The binder covers a mostly helical surface on the antitoxin subunit of a bacterial toxin-antitoxin system, where leucine, valine and tyrosine side chains lie among charged ones. It is an 88-residue minibinder that meets this surface with two helices.

Target sequence: MIGETFQTLDLHLGRADKAYHEVILFSEALDVQALDDFEKVKVIDSFIFRFIKIQDLMGNKLFREVLQALGEYQSSMSMLDVLDRLEQLELLKSAELWMDYSNLRNVLTHEYPDNREEVLEGIQLALKVFPEMKRIQRDMRKYAKNKGLLEDK

Starting binder sequence: HKPRSPLTRAYYRRYKRWYRRFEPYRRAYERRLASLERRLAASGDGEEAAALAAAIRRLRRRYSKGFAAYLLEALAIFSLIYEDEERN

Folding the sequences together gives this model.
């Protein structure tokens, strides 16, 4: 169960990481004209799609499954309760910061029509947040392995 | 499983102060946006609808800059936490 979620995350992280490195190559010169470049938009869209997918899998599935495996999950827990418990267990440095990452997706899900500068700012933020999401996933995998919660299939 | 250093605890307090200053701003933005969107949905075509759409664009742009500044500072604070934890 938790191992399958990590496997799914590995797939998305691998694809996101490839797109991330391509966007980084042109991110120093990223401007509104880049949003008219079809090849750059394809790479940006791939990264953003995977970024949001990873965030959803972590927040809506992995975090709950980690608590379940520890015997710390109750069906009455809200998303904030899950995040707060993970923080108390030192598996997440800040529940509030994770919510901030979640709020970033609201900027990222708007198309490019009439807010191009805001979209560019959101892409730059996602490029800075992505390494932090990878770190959180890596730390949780390490913890789960050390506790004997990961099983091979 | 290590206790946090005094420096790391200070960084967490700095982030919490920053978060507490920003959260009311975010809530006020959300309320104001919802109000403008309701008014726009109730308006017909013309000058009022155009003015409401422009107000929504200005509000979103202002909030986006504020959120970006806030999140960049939060990321910087947590970068310092990671560095401190690596040294200890």
């Amino acid at each position: 169960m938790i191992g399958e979620t990590f496997q799914t995350l590995d797939l998305h992280l691998g694809r996101a990481d490839k797109a991330y490195h391509e966007v980084i190559l042109f991110s120093e010169a990223l401007d509104v004209q880049a949003l008219d470049d079809f090849e750059k938009v394809k790479v940006i869209d791939s990264f953003i799609f995977r970024f949001i997918k990873i965030q959803d899998l972590m927040g809506n599935k992995l975090f709950r499954e980690v608590l379940q495996a520890l015997g710390e999950y109750q069906s009455s827990m809200s998303m904030l309760d899950v995040l707060d418990r993970l923080e108390q267990l030192e598996l997440l440095k800040s529940a509030e910061l994770w919510m901030d990452y979640s709020n970033l997706r609201n900027v990222l899900t708007h198309e490019y029509p009439d807010n191009r500068e805001e979209v560019l700012e959101g892409i730059q933020l996602a490029l800075k947040v992505f390494p932090e999401m990878k770190r959180i996933q890596r730390d949780m995998r390490k913890y789960a392995k050390n506790k004997g919660l990961l099983e091979d299939k | 499983h290590k206790p946090r250093s005094p420096l790391t605890r200070a960084y967490y307090r700095r982030y919490k102060r920053w978060y507490r200053r920003f959260e009311p701003y975010r809530r006020a933005y959300e309320r104001r946006l919802a109000s403008l969107e309701r008014r726009l949905a109730a308006s017909g075509d013309g000058e009022e609808a155009a003015a409401l759409a422009a107000a929504i664009r200005r509000l979103r742009r202002r909030y986006s800059k504020g959120f970006a500044a806030y999140l960049l500072e939060a990321l910087a604070i947590f970068s310092l936490i990671y560095e401190d934890e690596e040294r200890n």

All structures and effects on binding described here are computer predictions, and none has been measured. Each variant is compared with the parent sequence, meaning the best design up to that point.

## S64E and Y82K

Would the variant with S64E and Y82K bind the target more weakly than the parent sequence, or more strongly? Far more weakly, the prediction says, so neither mutation is kept. On the binder's second helix, S64 rests against target E118, and Y82 against target K93 and R135. The variant cannot be placed reliably, leaving its contacts unknown. Both mutations may bring like charges together, but their effects cannot be separated.

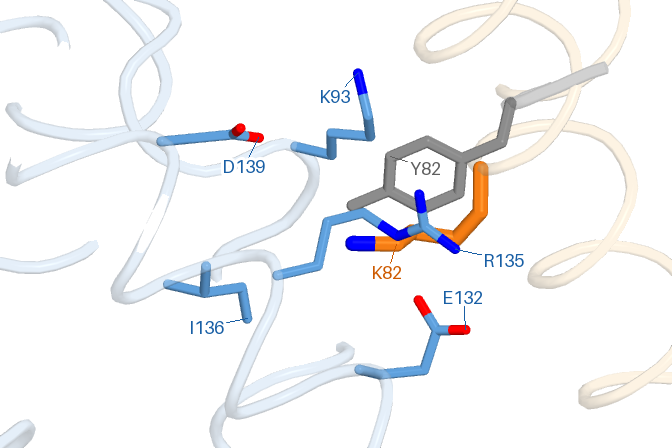
Y82K is laid onto the earlier design's pose near target K93, E132 and R135, with the old side chain gray, the new one orange and target residues blue. Here and below, any dashes link polar atoms that lie close in one sampled model; the text goes by what most predictions agree on, which may be fewer bonds.

## Y82D

Is Y82D a gain or a loss for binding? A predicted gain, and this variant becomes the parent sequence. Aspartate trades the ring's contacts with target K93 and R135 for a salt bridge to K93. That attraction seems to outweigh the cost of sitting near the target's negative E132.

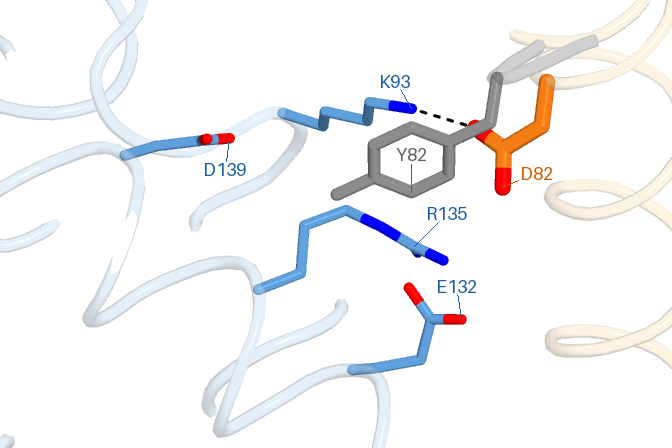
Y82D is shown with target K93, E132, R135 and D139.

## S64P and F67L

Are S64P and F67L together expected to enhance affinity or reduce it? They are expected to reduce it greatly, and both are dropped. In the parent sequence, S64 touches target E118 and F67 lies against target N103 and L104, whereas the variant has no dependable binding position. Proline may distort the second helix, and leucine may cover less surface than the ring; either could be responsible.

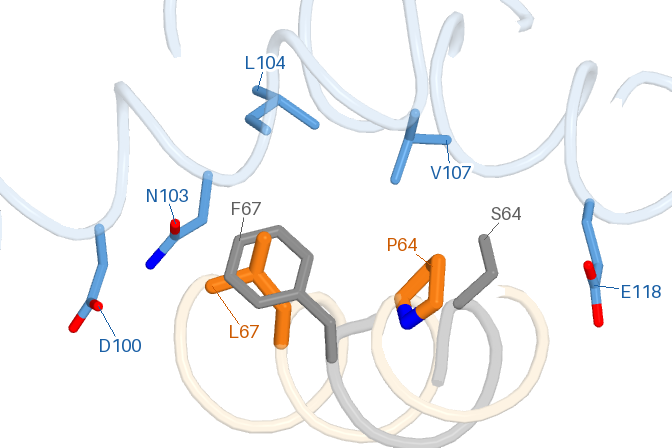
S64P and F67L are shown with target D100, N103, L104, V107 and E118.

## Y12F

Should I expect Y12F to leave binding intact, or change it? Predicted binding stays about the same, so Y12 remains. This first-helix tyrosine only grazes target K93, while phenylalanine, which lacks the hydroxyl, settles against it. Elsewhere, binder Y15 loses contacts with target E96 and L97 as binder R57, S64 and F67 gain others, and these shifts may cancel.

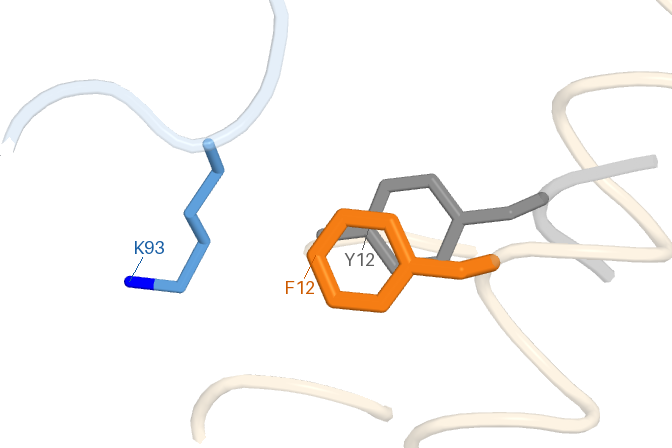
Y12F is shown beside target K93.

## L75V

A quick check on L75V: gain, loss, or wash? A large computed loss, so leucine stays. From the second helix, L75 reaches target K128 and V129; with valine, no trustworthy arrangement of the complex emerges. Valine is shorter and branches next to the backbone, so it plausibly both falls short of the target and suits the helix less well.

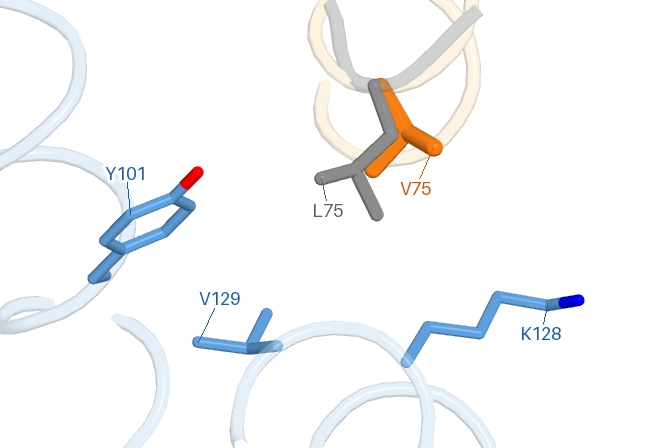
L75V is laid onto the earlier design's pose beside target Y101, K128 and V129.

## Y19H and D82R

Would the variant carrying Y19H and D82R bind more weakly than the parent sequence, or more strongly? More strongly, by prediction, and both mutations are carried forward. On the first helix, H19 leans on target E96 as tyrosine does. At binder position 82, the salt bridge switches from target K93 to E132, and arginine also lies along target R135 despite their shared charge. Turning E132 from a repelling neighbor into a partner could explain the gain, though Y19H may contribute too.

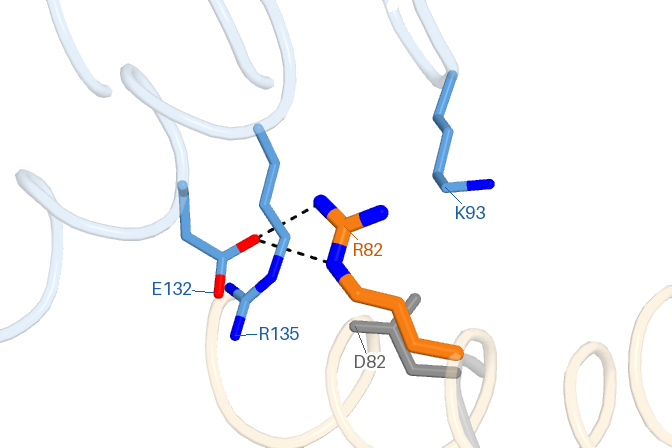
D82R is shown with target K93, E132 and R135.

## F67A

Does F67A look like a gain or a loss for binding? A heavy predicted loss, and F67 is retained. The ring covers target N103 and L104, while alanine makes no lasting contact. Binder Y15 also gives up target E96, L97 and D100 for a hydrogen bond to S94, suggesting that the phenylalanine helps seat both helices.

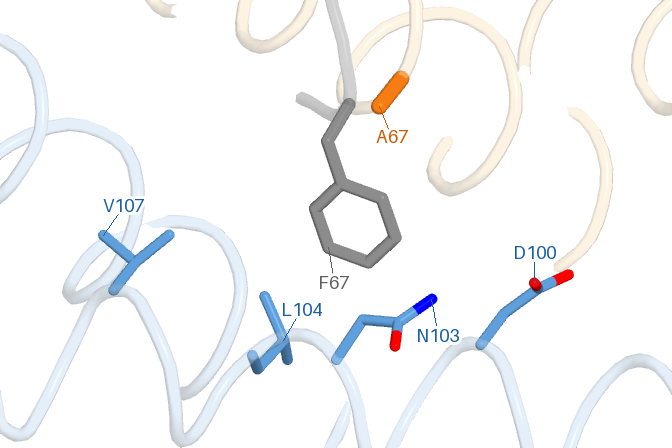
F67A is shown with target D100, N103, L104 and V107.

## R82W

Is R82W expected to raise affinity or lower it? It is expected to lower it, so arginine stays. Tryptophan touches target K93, R135 and D139 but cannot form the salt bridge to E132. Binder Y15 also loses its contact with target L97 and its hydrogen bond to D100. In this charged patch, added bulk appears to be a poor substitute for a charge pair.

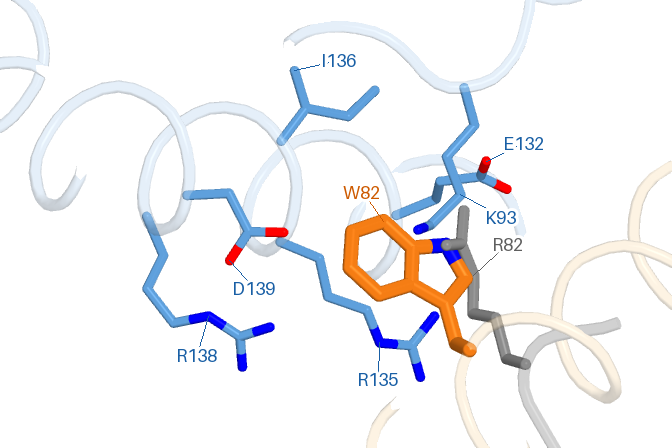
R82W is shown among target K93, E132, R135 and D139.

## K65R

Should I expect K65R to alter binding, or leave it intact? Modelled binding is essentially intact, and the parent sequence keeps K65. Both side chains form a salt bridge from the second helix to target E118. Arginine adds some packing there, but the charge they share probably matters more.

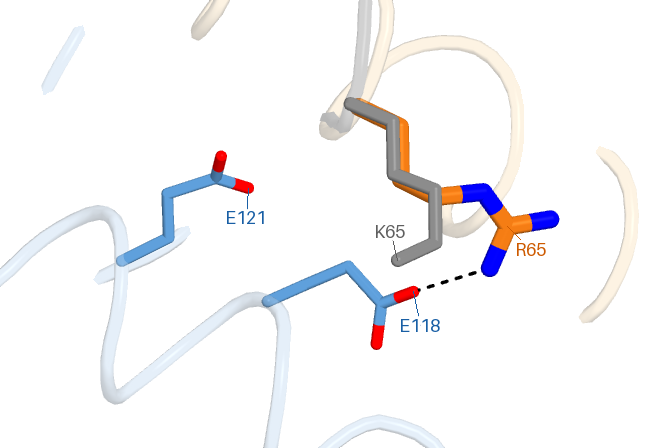
K65R is shown with target E118 and E121.

## Y15Q and Y70Q

Y15Q with Y70Q: gain, loss, or wash? A large predicted loss, so both tyrosines stay. Binder Y15 lies over target E96 and L97 and hydrogen-bonds to the L97 backbone and to D100, while Q15 offers only a bond to target S94. On the second helix, Q70 preserves the tyrosine's hydrogen bond to target D100 but loses the packing against it. The rings seem to supply a fit that glutamine cannot, although neither mutation is tested alone.

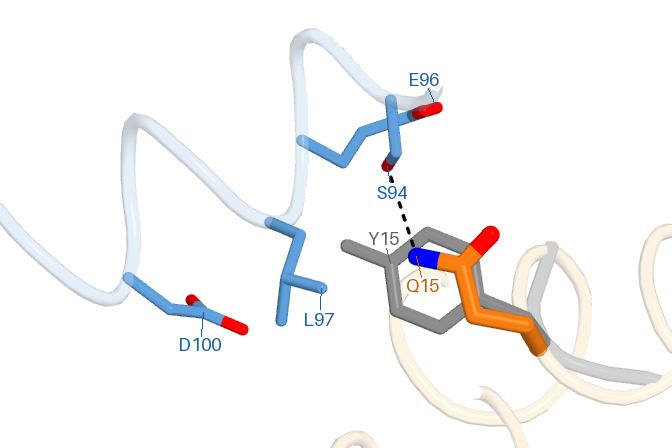
Y15Q is shown with target S94, E96, L97 and D100.

## E85D

Would the E85D variant bind more weakly than the parent sequence, or more strongly? Probably neither, as the two are predicted to be roughly equal, and E85 remains. Aspartate is one carbon shorter yet still forms the salt bridge from the second helix to target K93, perhaps because the flexible lysine can adjust.

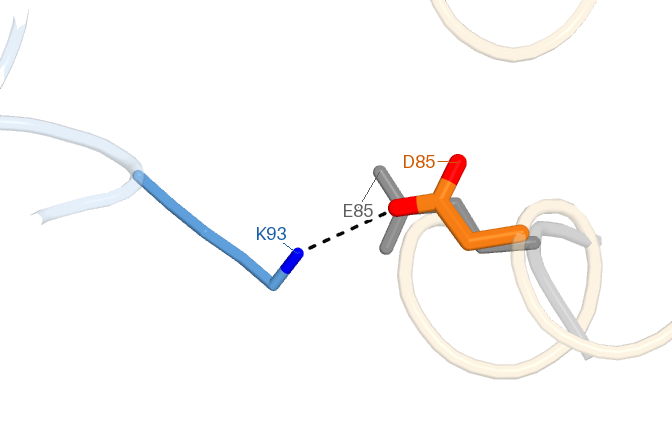
E85D is shown beside target K93.

## R60K

Would you call R60K a gain or a loss for binding? Seemingly a wash in the predictions, and it is not adopted. On the second helix, R60 hydrogen-bonds to target H110 and Y112 and rests on H110, whereas lysine merely brushes them. The lost contacts do not explain the even result, unless bonds to this target loop count for little.

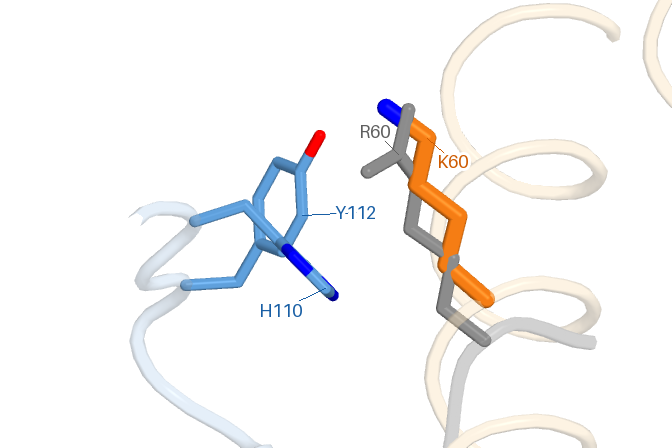
R60K is shown with target H110 and Y112.

## H1N

Is H1N expected to enhance affinity or reduce it? It is expected to do neither, so the parent sequence stands. H1 sits in a loop at the binder's tip and only skims target E90, and asparagine finds no consistent partner. There seems to be little here to lose.

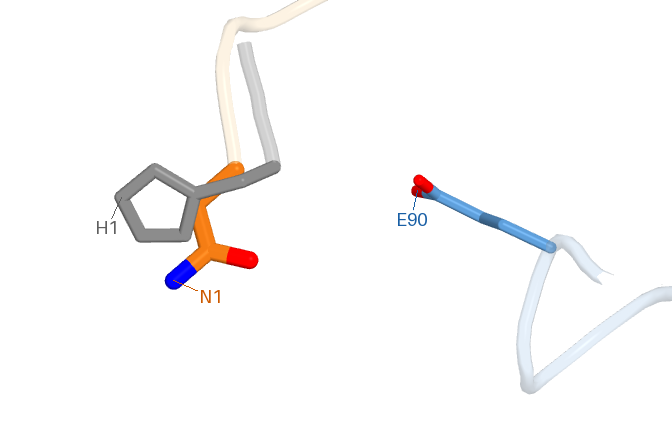
H1N is shown near target E90.

## L72I and L75W

Should I expect L72I with L75W to leave binding intact, or change it? Computed binding is about the same, and neither mutation is kept. On the second helix, I72 retains contact with target L125 but loses K128. Binder W75 gives up target Y101 and V129, while staying against K128 and hydrogen-bonding to its backbone. A larger residue may be tolerated at position 75 because it still reaches the target, though the two mutations could be offsetting each other.

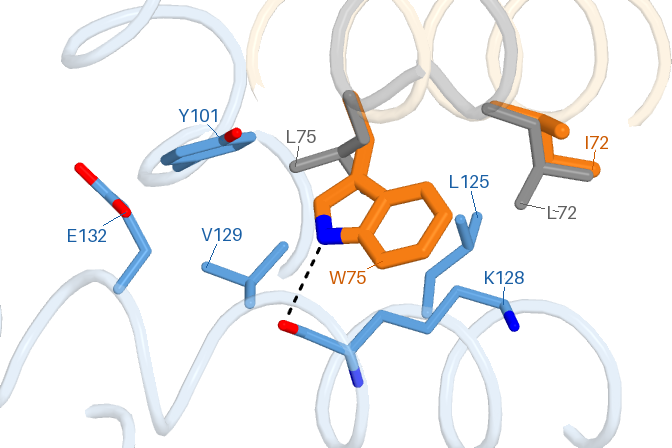
L72I and L75W are shown with target Y101, L125, K128 and V129.

## Y70N and R82H

A quick check on Y70N with R82H: gain, loss, or wash? A predicted loss, so both are set aside. Binder N70 still hydrogen-bonds to target D100, without the ring's packing. Binder H82 touches target K93 and R135 and hydrogen-bonds to E132 and R135, but the salt bridge is gone. The bond from binder Y15 to target D100 also disappears, and the loss cannot be assigned to one mutation.

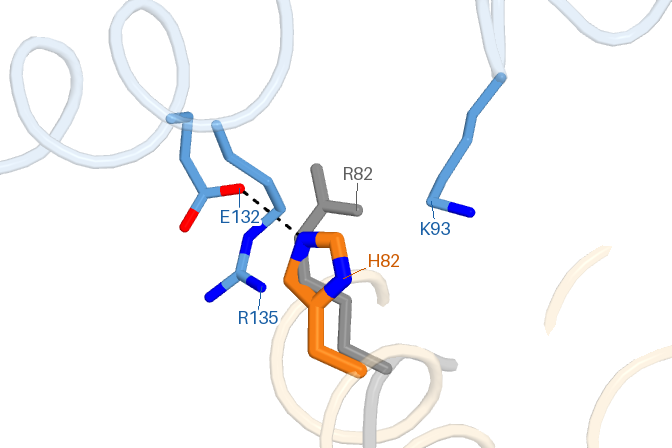
R82H is shown with target K93, E132 and R135.

## The resulting design

The best design overall is the variant made by Y19H and D82R. It differs from the start by Y19H and Y82R and is predicted to bind far better, with a confidently modelled interface.

Its sequence: HKPRSPLTRAYYRRYKRWHRRFEPYRRAYERRLASLERRLAASGDGEEAAALAAAIRRLRRRYSKGFAAYLLEALAIFSLIREDEERN

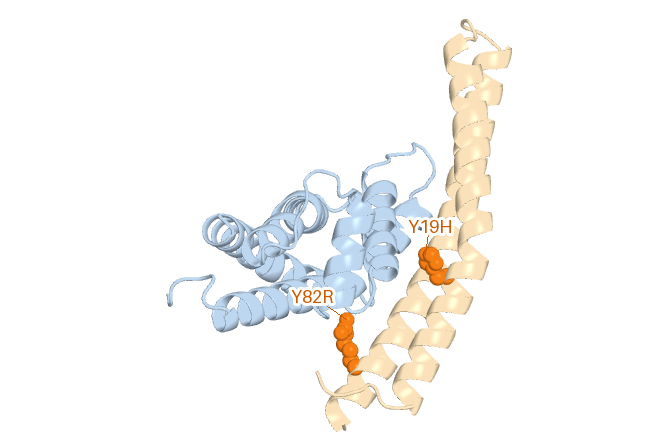
The whole final complex shows the target in pale blue and the binder in pale orange, with the side chains changed by Y19H and Y82R as orange spheres.

## What does this target want from a binder?

The predictions favor a core of large nonpolar side chains on the binder's second helix. Single mutations support this most directly for F67, against target N103 and L104, and L75, against target Y101, K128 and V129. Binder L71, L72 and F78 extend that surface, though none is tested alone. Beside it, the predictions favor keeping the tyrosine pair at binder positions 15 and 70, which combines ring packing with hydrogen bonds to target D100.

At binder position 82, a charged side chain that finds a partner appears preferable to a large aromatic one. Aspartate pairs with target K93, and arginine, introduced alongside H19 in the best design, pairs with target E132. Similar side chains are about interchangeable at binder positions 12, 60, 65 and 85, and position 1 accepts asparagine.

The predictions argue against shrinking binder F67 or L75, or replacing both Y15 and Y70 with smaller polar residues. Glutamate or proline at binder position 64 also calls for caution, although each is seen only with a second mutation.